User: The target is a helix-turn-helix domain protein from Planctomycetota, and the binder to improve is a nanobody.
Target sequence: MPKLSQYLTIKEAAEYLGVSQNTLRNWGRDQKIPMHRNPINGYRLFRKSDLDEILNATGQPVTAKYGTKPR
Starting nanobody sequence: QVQLQESGGGLVQPGGSLRLSCAASGFTSGPAAMGWFRQAPGKEREFVAASLLLLGRTNYADSVKGRFTISTDNAKNTVYLQMNSLNSGDTAVYYCAASSRLRPGLYREGAYDYWGQGTQVTVSS

Predicted complex (target, then binder):
Amino acid sequence: MPKLSQYLTIKEAAEYLGVSQNTLRNWGRDQKIPMHRNPINGYRLFRKSDLDEILNATGQPVTAKYGTKPR
Amino acid sequence: QVQLQESGGGLVQPGGSLRLSCAASGFTSGPAAMGWFRQAPGKEREFVAASLLLLGRTNYADSVKGRFTISTDNAKNTVYLQMNSLNSGDTAVYYCAASSRLRPGLYREGAYDYWGQGTQVTVSS
């Protein structure tokens, strides 16, 4: 949906996860990470809450840094 | 067919150490995440540690943080759990788990596609 403040683009998600954009595209293609498509233009989108829950479960305390404020 | 085989369990005195291994086979491109869970008699299975292999990240339950270390040997498709400073509360069957993808909530059993048979760890004096 149009409220995009909770979604990251491929560039933003790659920076957030610390991986290359190409790596992240491949993971999305292979369904190794949750990915959505913008219904209007088809661009890859990543729900920030999914990425936060992935990072929280595997490497850092719940209060570990986000790339941005928690809104 | 994916299979996980745990080993390294046994009887140990309080304060002792053990190293568990879990060998994975049957993955085409390897797992995205691997984890350890444990279950004591009469209790629910609980999360111990996870390695997010695709991101090179690890997470630990508070009860084992600082005492247990999860590590991997990708050449052998094997994950390890080094357990130090063991106490009676660590007595349980330890299960290896693996997921083919990064999912939210990898501290939950439901996030993992594959499970080993378990290996017993007993801490007694």
């Amino acid at each position: 949906m149009p409220k995009l403040s909770q979604y990251l683009t491929i560039k933003e998600a790659a920076e957030y996860l610390g991986v290359s954009q190409n790596t992240l595209r491949n993971w999305g293609r292979d369904q190794k990470i949750p990915m959505h498509r913008n219904p209007i233009n088809g661009y890859r989108l990543f729900r920030k809450s999914d990425l936060d829950e992935i990072l929280n479960a595997t490497g850092q305390p719940v209060t570990a840094k986000y790339g941005t404020k928690p809104r | 067919q994916v299979q996980l085989q745990e080993s390294g369990g046994g009887l140990v005195q309080p304060g002792g150490s053990l190293r568990l291994s879990c060998a994975a086979s049957g993955f085409t491109s390897g797992p995205a995440a691997m984890g350890w869970f444990r279950q004591a008699p009469g209790k629910e299975r609980e999360f111990v540690a996870a390695s997010l292999l695709l991101l090179g990240r690890t997470n630990y339950a508070d009860s084992v943080k600082g005492r247990f270390t999860i590590s991997t040997d990708n050449a052998k498709n094997t994950v390890y759990l080094q357990m130090n400073s063991l106490n009676s509360g660590d007595t349980a069957v330890y299960y290896c788990a693996a997921s083919s993808r990064l999912r939210p909530g990898l501290y939950r059993e439901g996030a993992y596609d594959y499970w080993g048979q378990g290996t017993q760890v007993t801490v007694s004096s």
What does the binding site look like?

Reply: Helix-turn-helix domains are best known for binding DNA. The site here combines helix residues (L17, W27, D50, E53, I54, L55) with loop residues (K32, A57, T58). It is mostly greasy, with a positive charge at K32 and negative charges at D50 and E53. On the nanobody, numbered straight along its chain, CDR2 lays L52, L54, L55 and R57 over the greasy part, while CDR3 runs past K32, I54 and A57. All of this, structures and outcomes alike, is computed; nothing has been measured, and whether any of these designs really binds is unknown.

User: Start with L54G/Y107S. In the starting design, L54 in CDR2 packs against the target's W27 and K32, and Y107 in CDR3 packs against A57. How does predicted affinity change?

Reply: Predicted affinity falls, so the starting design stays the running best. The model gives no reliable pose for this mutant, so its new contacts can't be described. Both mutations strip away bulk, a leucine side chain and an aromatic ring, which probably costs packing, but the pair can't be separated.

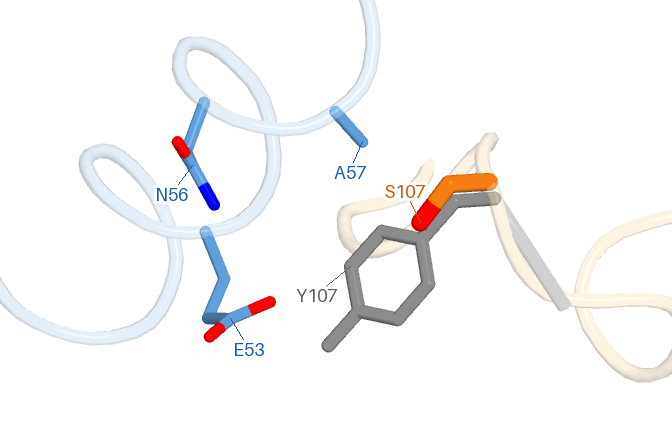
Y107S near the target's E53, N56 and A57, laid onto the earlier design's pose, with the old side chain gray, the new one orange and the target's residues blue. Only one of the repeated predictions is pictured each time, with dashes for its possible hydrogen bonds; the description keeps to bonds found in a majority of the models.

User: Next is L52S/L54I/G105L. L52 packs against the target's I54, L54 against W27 and K32, and G105 in CDR3 only grazes E53. Is this mutant a stronger binder than the running best, or a weaker one?

Reply: A much weaker one, by prediction, and the running best is unchanged. Again the modelled pose is too uncertain to read contacts from. L52S swaps a greasy side chain for a small polar one beside I54, a plausible part of the loss, though any of the three mutations could be responsible.

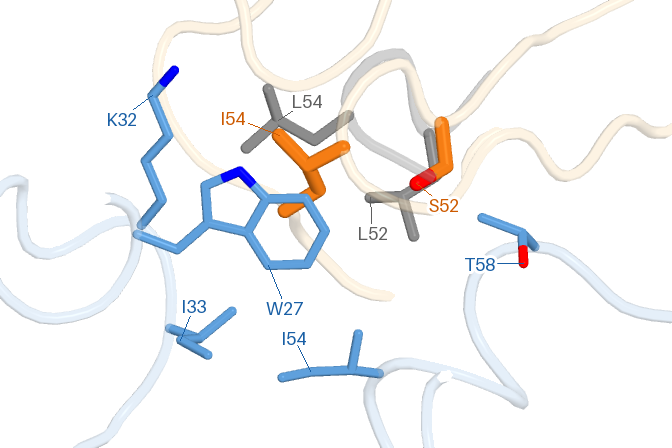
L54I and L52S, drawn with the target's W27, K32, I33, I54 and T58.

User: What about R57E alone? R57, in CDR2, packs against the target's L55. Does the mutation make the association less stable?

Reply: Yes, the complex is predicted to be much less stable, and the mutation is not kept. No trustworthy pose shows where E57 goes. One likely factor is that arginine's long carbon chain can lie against a leucine, whereas glutamate is shorter and carries the opposite charge. That inference applies to this starting pose only.

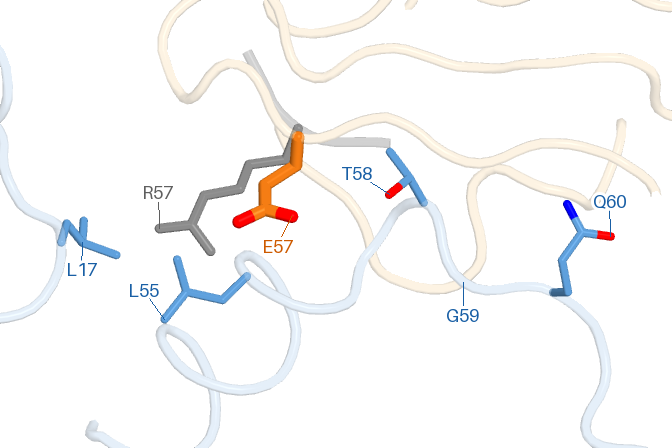
R57E, with the target's L17, L55, T58, G59 and Q60.

User: Now S29T/R101D. S29 in CDR1 hydrogen-bonds to the target's K32, and R101 in CDR3 packs against that same lysine. Is the double mutant likely to strengthen binding?

Reply: Probably not; it is predicted to be neutral, and the running best stays as it was. T29 keeps the hydrogen bond to K32 and D101 still packs there. S100 adds a backbone hydrogen bond to K32, L102 reaches I33, and Y107 reaches E53. Threonine retains serine's hydroxyl and aspartate's charge is opposite to lysine's, which may be why K32 tolerates the exchange.

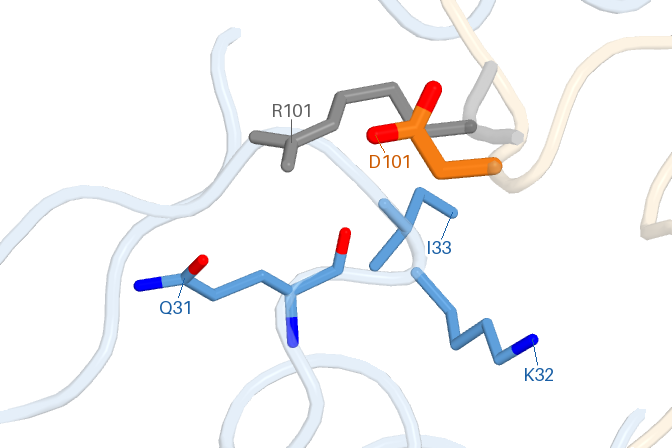
R101D beside the target's Q31, K32 and I33.

User: Try L102M/P104R, both in CDR3. L102 pairs with K32 through backbone hydrogen bonding and packs against I54; P104 packs against D50 and E53. What happens to predicted affinity?

Reply: It drops, and neither mutation is carried forward. The model doesn't settle on a pose, so the contacts offer no explanation. An arginine near two acidic residues might look attractive on charge alone, yet any such benefit doesn't outweigh the rest of this pair.

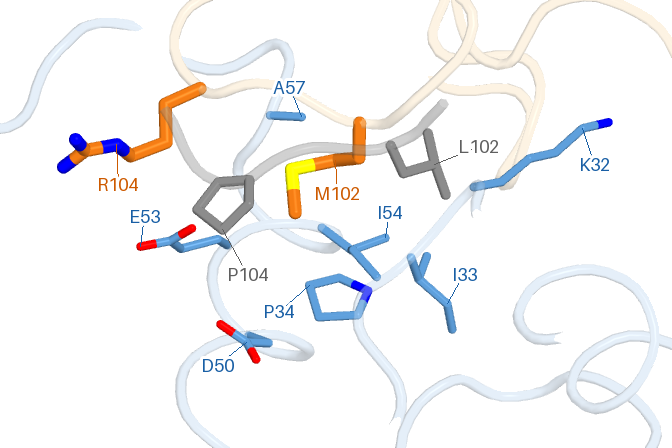
L102M and P104R, with the target's K32, I33, P34, D50, E53, I54 and A57.

User: And L55M? L55 in CDR2 packs against the target's L17 and W27. Would that give a stronger binder or a weaker one?

Reply: A far weaker one, according to the model, so L55 stays. The new pose is not dependable. Methionine is also greasy, but longer and more flexible than leucine, so the likely issue is fit rather than polarity.

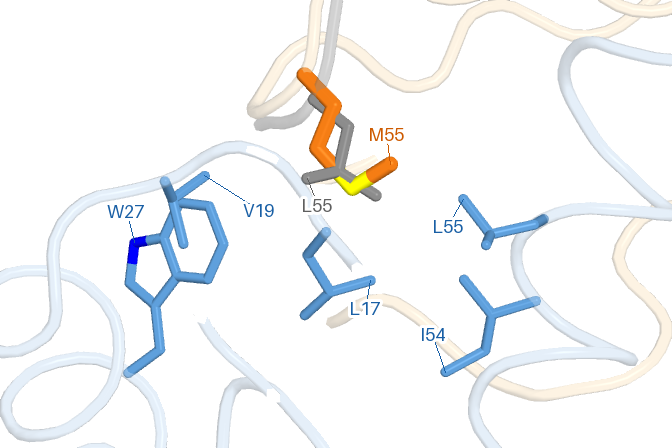
L55M laid onto the earlier design's pose, near the target's L17, V19, W27, I54 and L55.

User: Consider A32S/L52N/S100G. A32 in CDR1 has no steady contact with the target, L52 packs against I54, and S100 in CDR3 just brushes K32. Is the complex less stable with these mutations?

Reply: No, it is predicted to be more stable, and this mutant becomes the running best with all three mutations. The pose shifts. The N52 side chain now hydrogen-bonds to the backbone of I54, something leucine cannot do. S32 touches K32 lightly, and G100 lies at the edge of Q31 and K32. S29 trades its side-chain hydrogen bond to K32 for a backbone one and packs against D30, while L55 gains I54. N59 loses A57, and R101 loses K32. The new hydrogen bond is a reasonable explanation, but the three mutations share the credit.

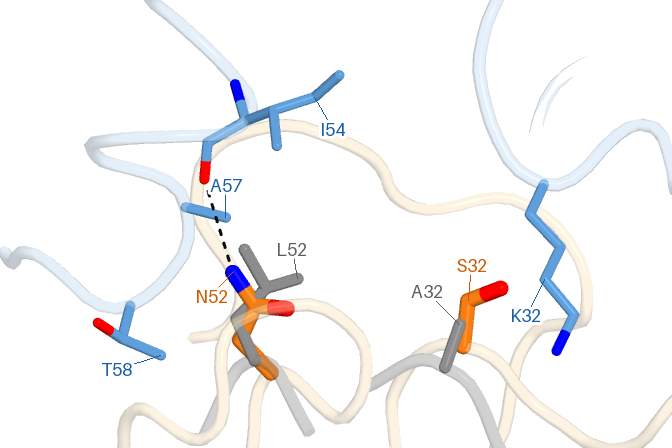
L52N and A32S, with the target's K32, I54, A57 and T58.

User: On that background, take L102F. L102 keeps its backbone pairing with K32 and packs against I54 and A57. Is L102F likely to strengthen binding?

Reply: No, it probably weakens it, so L102 remains. F102 keeps the backbone pairing and the I54 contact but loses A57. Nearby, G105 and L106 lose their backbone pairing with A57, and L106 also leaves T58; L54 gains I54. The larger aromatic ring may be pushing the loop out of place.

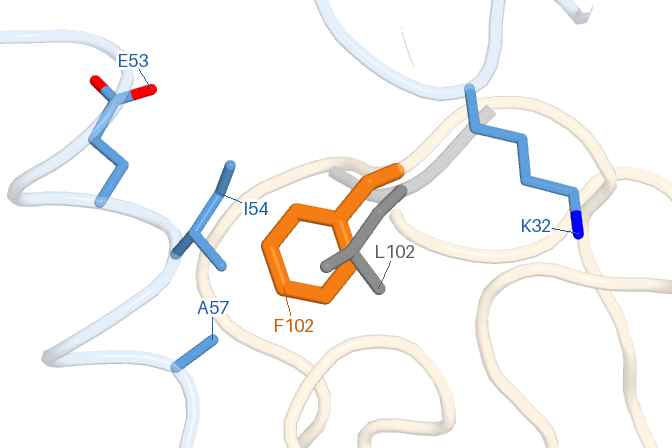
L102F, with the target's K32, E53, I54 and A57.

User: Now R57E/L102I. In the running best, the R57 side chain hydrogen-bonds to the backbone of the target's L55, and L102 has the contacts just described. How does predicted affinity change?

Reply: It rises, and both mutations join the running best. I102 keeps the backbone pairing with K32 and the packing on I54 and A57, as might be expected from a side chain as greasy as leucine and of the same size. E57 makes only light contact with L55 and T58. F47, in the framework, gains Q60, while L106 loses T58. R57E alone was predicted to be much worse on the starting design, so its effect seems to depend on its surroundings. How much each mutation contributes here is unknown.

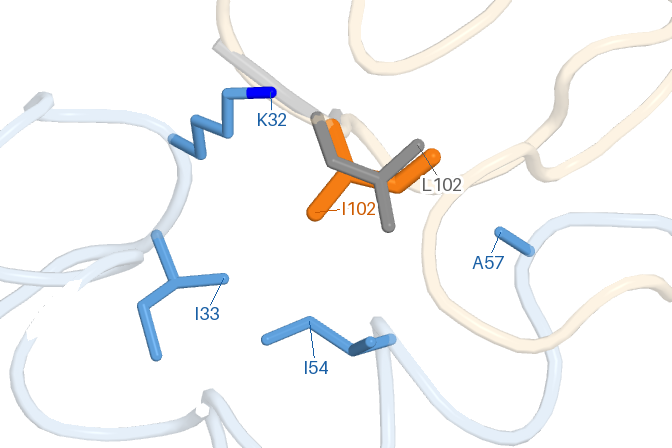
L102I, with the target's K32, I33, I54 and A57.

User: Next, L54G/L106M. L54 packs against W27 and K32; L106 in CDR3 pairs with A57 through the backbone and packs against it. Stronger or weaker than the running best?

Reply: Much weaker, the model predicts, and both leucines stay. There is no clear pose to inspect. Glycine leaves nothing to cover W27, which probably hurts, but L106M may be just as much to blame.

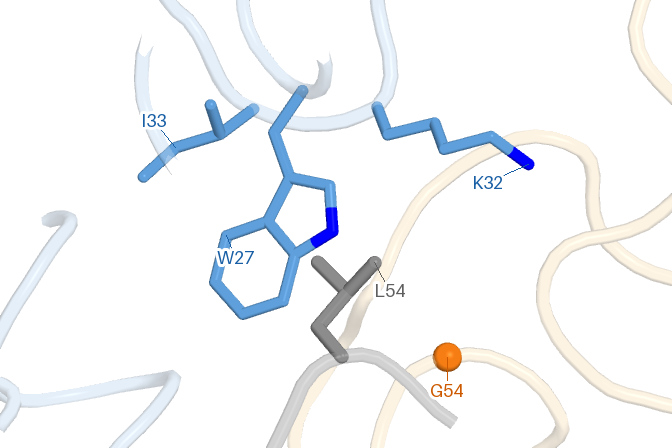
L54G, with the target's W27, K32 and I33.

User: Then L106I by itself, at that same A57 contact. Does it make the association less stable?

Reply: Yes, much less stable by prediction, and it is dropped. I106 keeps the backbone pairing and the A57 packing and even adds T58. Elsewhere, R101 gains P34, but F47 and Y107 stop packing against Q60, and Y60 loses its backbone hydrogen bond to Q60. Isoleucine is the same size as leucine but branched differently, so the position seems sensitive to shape, not just greasiness.

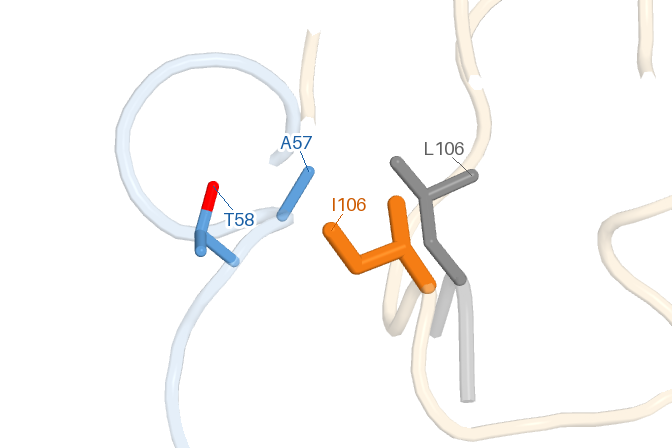
L106I, with the target's A57 and T58.

User: Is L106E, a charged replacement at that position, likely to strengthen binding?

Reply: No, the prediction is a large loss, and L106 is retained. The mutant's pose is too unsure to show new contacts. Putting a negative charge where a greasy side chain packed against A57 is the likely problem.

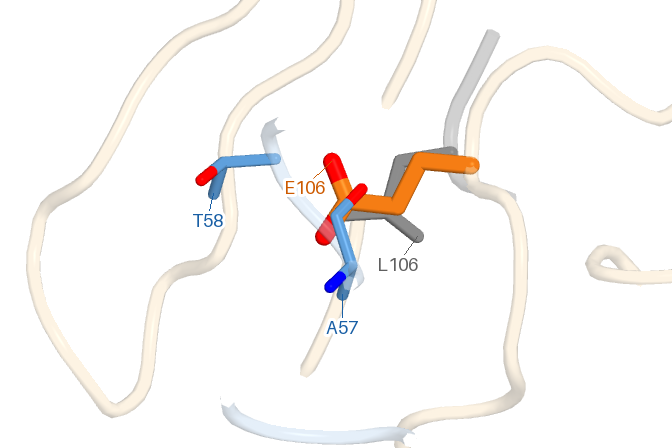
L106E, with the target's A57 and T58.

User: Go back to position 57 with E57T. E57 only skims the target's L55 and T58. What does the mutation do to predicted affinity?

Reply: It lowers it, so E57 stays. T57 skims T58 alone, and two contacts elsewhere disappear: F47 on Q60 and I102 on A57. Threonine is shorter and uncharged, but the contacts don't show which difference matters.

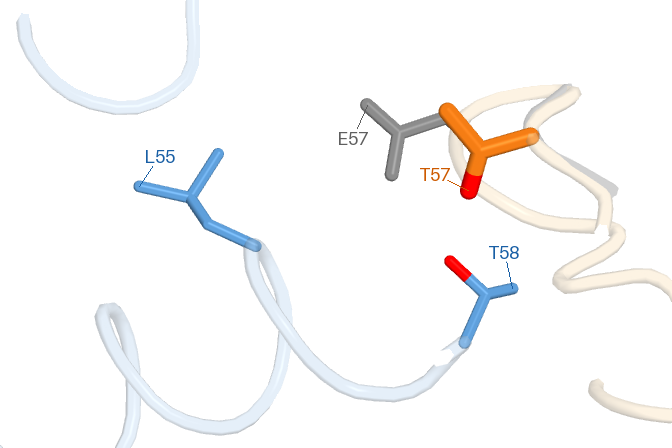
E57T, with the target's L55 and T58.

User: What about R108K, in CDR3, where the arginine has no steady contact with the target? Stronger or weaker?

Reply: Neither; it is predicted to bind equivalently, and the running best keeps R108. K108 has no steady contact either. The positive charge is preserved away from the main contacts, so little change is unsurprising.

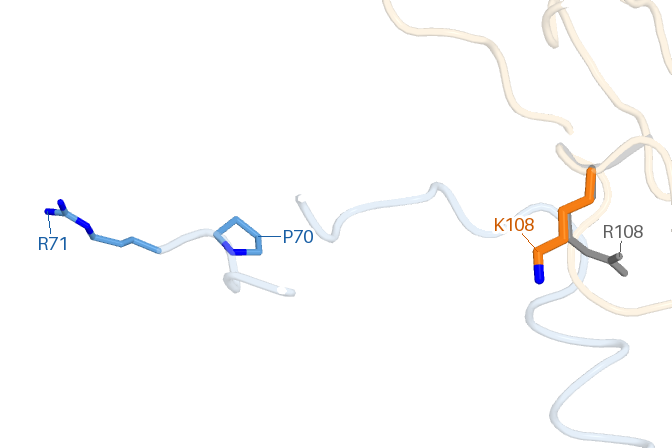
R108K, with the target's P70 and R71.

User: R101T is next. R101 packs against K32 in the running best. Is the complex less stable with threonine there?

Reply: No, its predicted stability is about the same, and R101 is kept. The T101 side chain hydrogen-bonds to the backbone of Q31, and I102 gains I33. Those gains may offset the lost packing on K32.

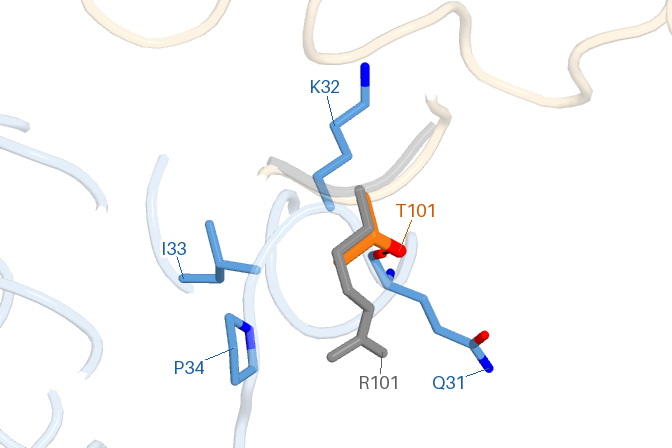
R101T, with the target's Q31, K32, I33 and P34.

User: Now G30V/L54K/E109K. G30 in CDR1 makes slight contact with K32, L54 packs against W27 and K32, and E109 in CDR3 has no steady contact. Is this likely to strengthen binding?

Reply: No, it is expected to weaken it greatly, and none of the three is kept. The model can't place the mutant with confidence. L54K would bring a positive charge towards the target's own K32, a plausible source of repulsion, but the other two mutations may contribute.

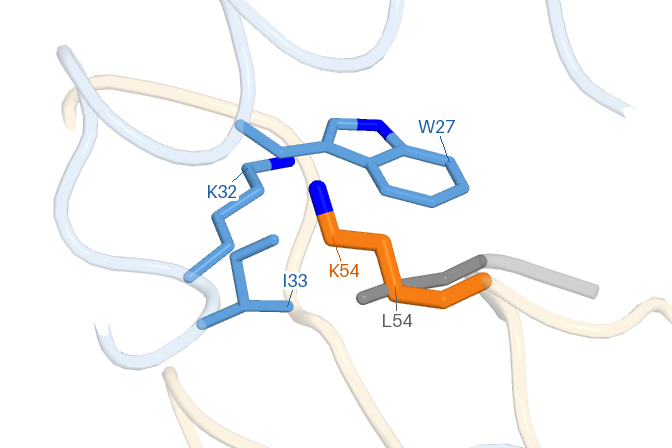
L54K laid onto the earlier design's pose, near the target's W27, K32 and I33.

User: Take N59G, in CDR2. The N59 side chain hydrogen-bonds to the backbone of the target's T58 and packs against that residue. How does predicted affinity respond?

Reply: It rises, and N59G enters the running best. The contacts don't explain why: G59 makes only faint contact with T58, I102 loses A57, and G105 loses its backbone pairing with A57. The lesson is that a visible hydrogen bond is not always worth keeping in the predictions.

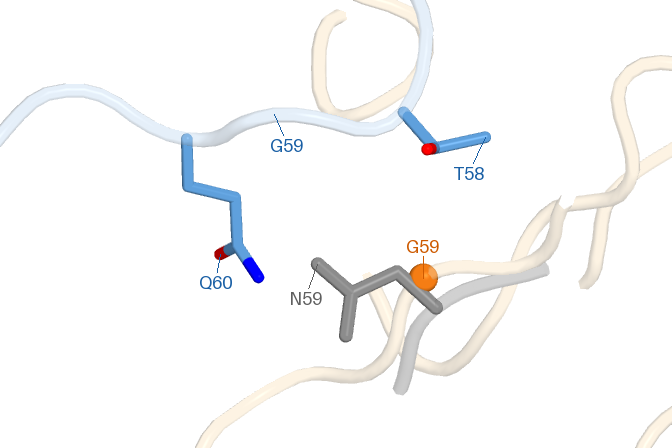
N59G, with the target's T58, G59 and Q60.

User: Next is S32Y/L54I/T58Y. S32 lightly touches the target's K32, L54 packs against W27 and K32, and the binder's T58 lightly touches the target's T58. Stronger or weaker?

Reply: Far weaker, by prediction, and the running best is unchanged. No firm pose emerges. Two small side chains become large aromatic ones, so crowding is a fair guess, but L54I changes a central packing residue at the same time.

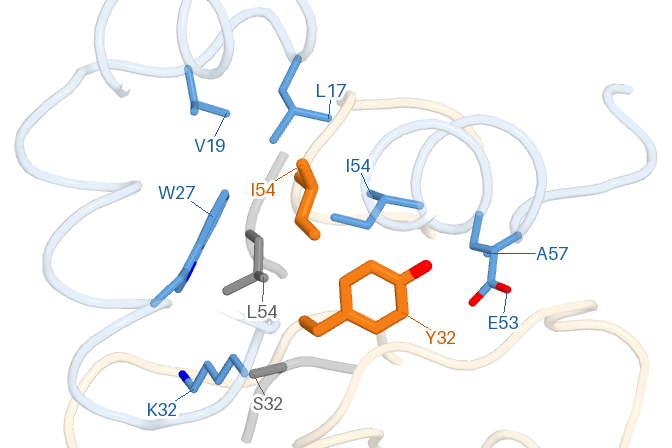
L54I and S32Y, with the target's L17, V19, W27, K32, E53, I54 and A57.

User: And S32T/R103E? S32 sits lightly against K32, and R103 in CDR3 lightly against A57. Does this pair make the association less stable?

Reply: Yes, much less stable in the model's estimate, and neither mutation is adopted. T32 now packs against K32, E103 still only grazes A57, and I102 gains A57. But L54 loses K32 and L55 loses W27. Weaker packing by those two leucines fits the result, though which mutation causes it is unresolved.

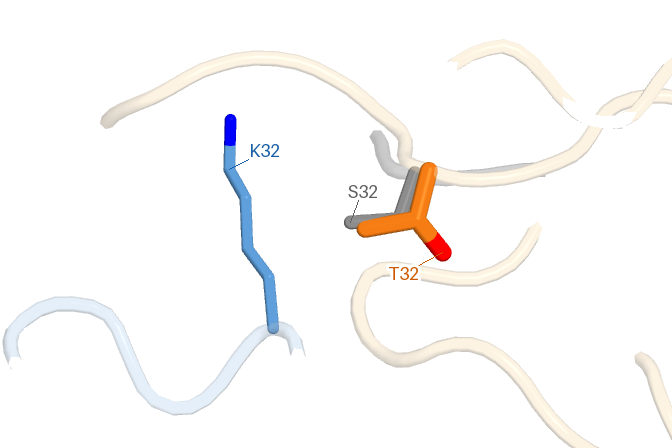
S32T beside the target's K32.

User: Which design is the best overall, and how does it compare with the start?

Reply: The N59G mutant is the overall best. It carries A32S, L52N, R57E, N59G, S100G and L102I, and is predicted to bind far better than the starting design, with moderate confidence in its modelled interface.
Final nanobody sequence: QVQLQESGGGLVQPGGSLRLSCAASGFTSGPSAMGWFRQAPGKEREFVAASNLLLGETGYADSVKGRFTISTDNAKNTVYLQMNSLNSGDTAVYYCAASGRIRPGLYREGAYDYWGQGTQVTVSS

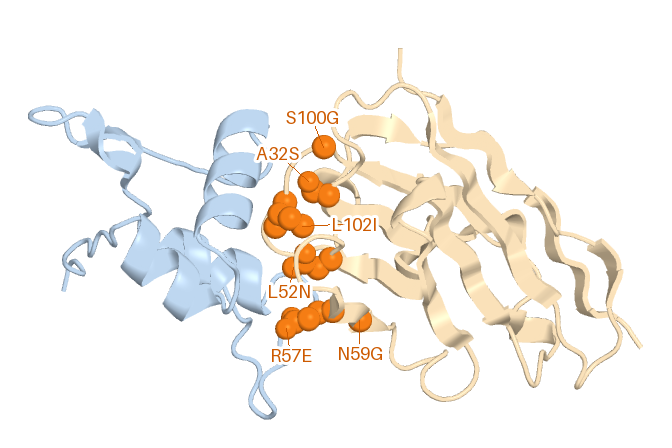
The whole final complex, with the target pale blue, the binder pale orange and the side chains that differ from the start as orange spheres.

User: So what does this target want from a binder?

Reply: The predictions favor a greasy core with a few well-placed polar contacts. In CDR2, L55 covers W27, I54 and the target's L55, and even methionine is predicted to cost a lot there. L54 covers W27 and K32; every mutant that changes it to glycine, isoleucine or lysine does worse, though always alongside other mutations, so leucine is the safe choice rather than a proven need. In CDR3, L106 on A57 is the clearest requirement: isoleucine and glutamate each fail badly on their own.

Position 102 wants a medium-sized greasy side chain that keeps the backbone pairing with K32 and the packing on I54. Leucine and isoleucine both appear in improved designs, while phenylalanine is predicted to be worse. At position 52, asparagine's hydrogen bond to the I54 backbone looks useful, but it arrived with two other mutations. P104 beside E53 and Y107 beside Q60 and P61 are sensible to keep, though neither has been tested alone.

Some positions are more forgiving. R101 can become threonine with little predicted change, and aspartate was tolerated alongside S29T. R108K is neutral too. Position 57 depends on context: glutamate hurts the starting design but beats threonine later. At 59, glycine is favored over asparagine despite losing a hydrogen bond.

What to avoid, then, is charge at 106, an oversized ring at 102, and any change to L55 made only because the replacement is also greasy. Larger side chains at 32 are doubtful as well, since both mutants that carry them do much worse, but neither isolates that position.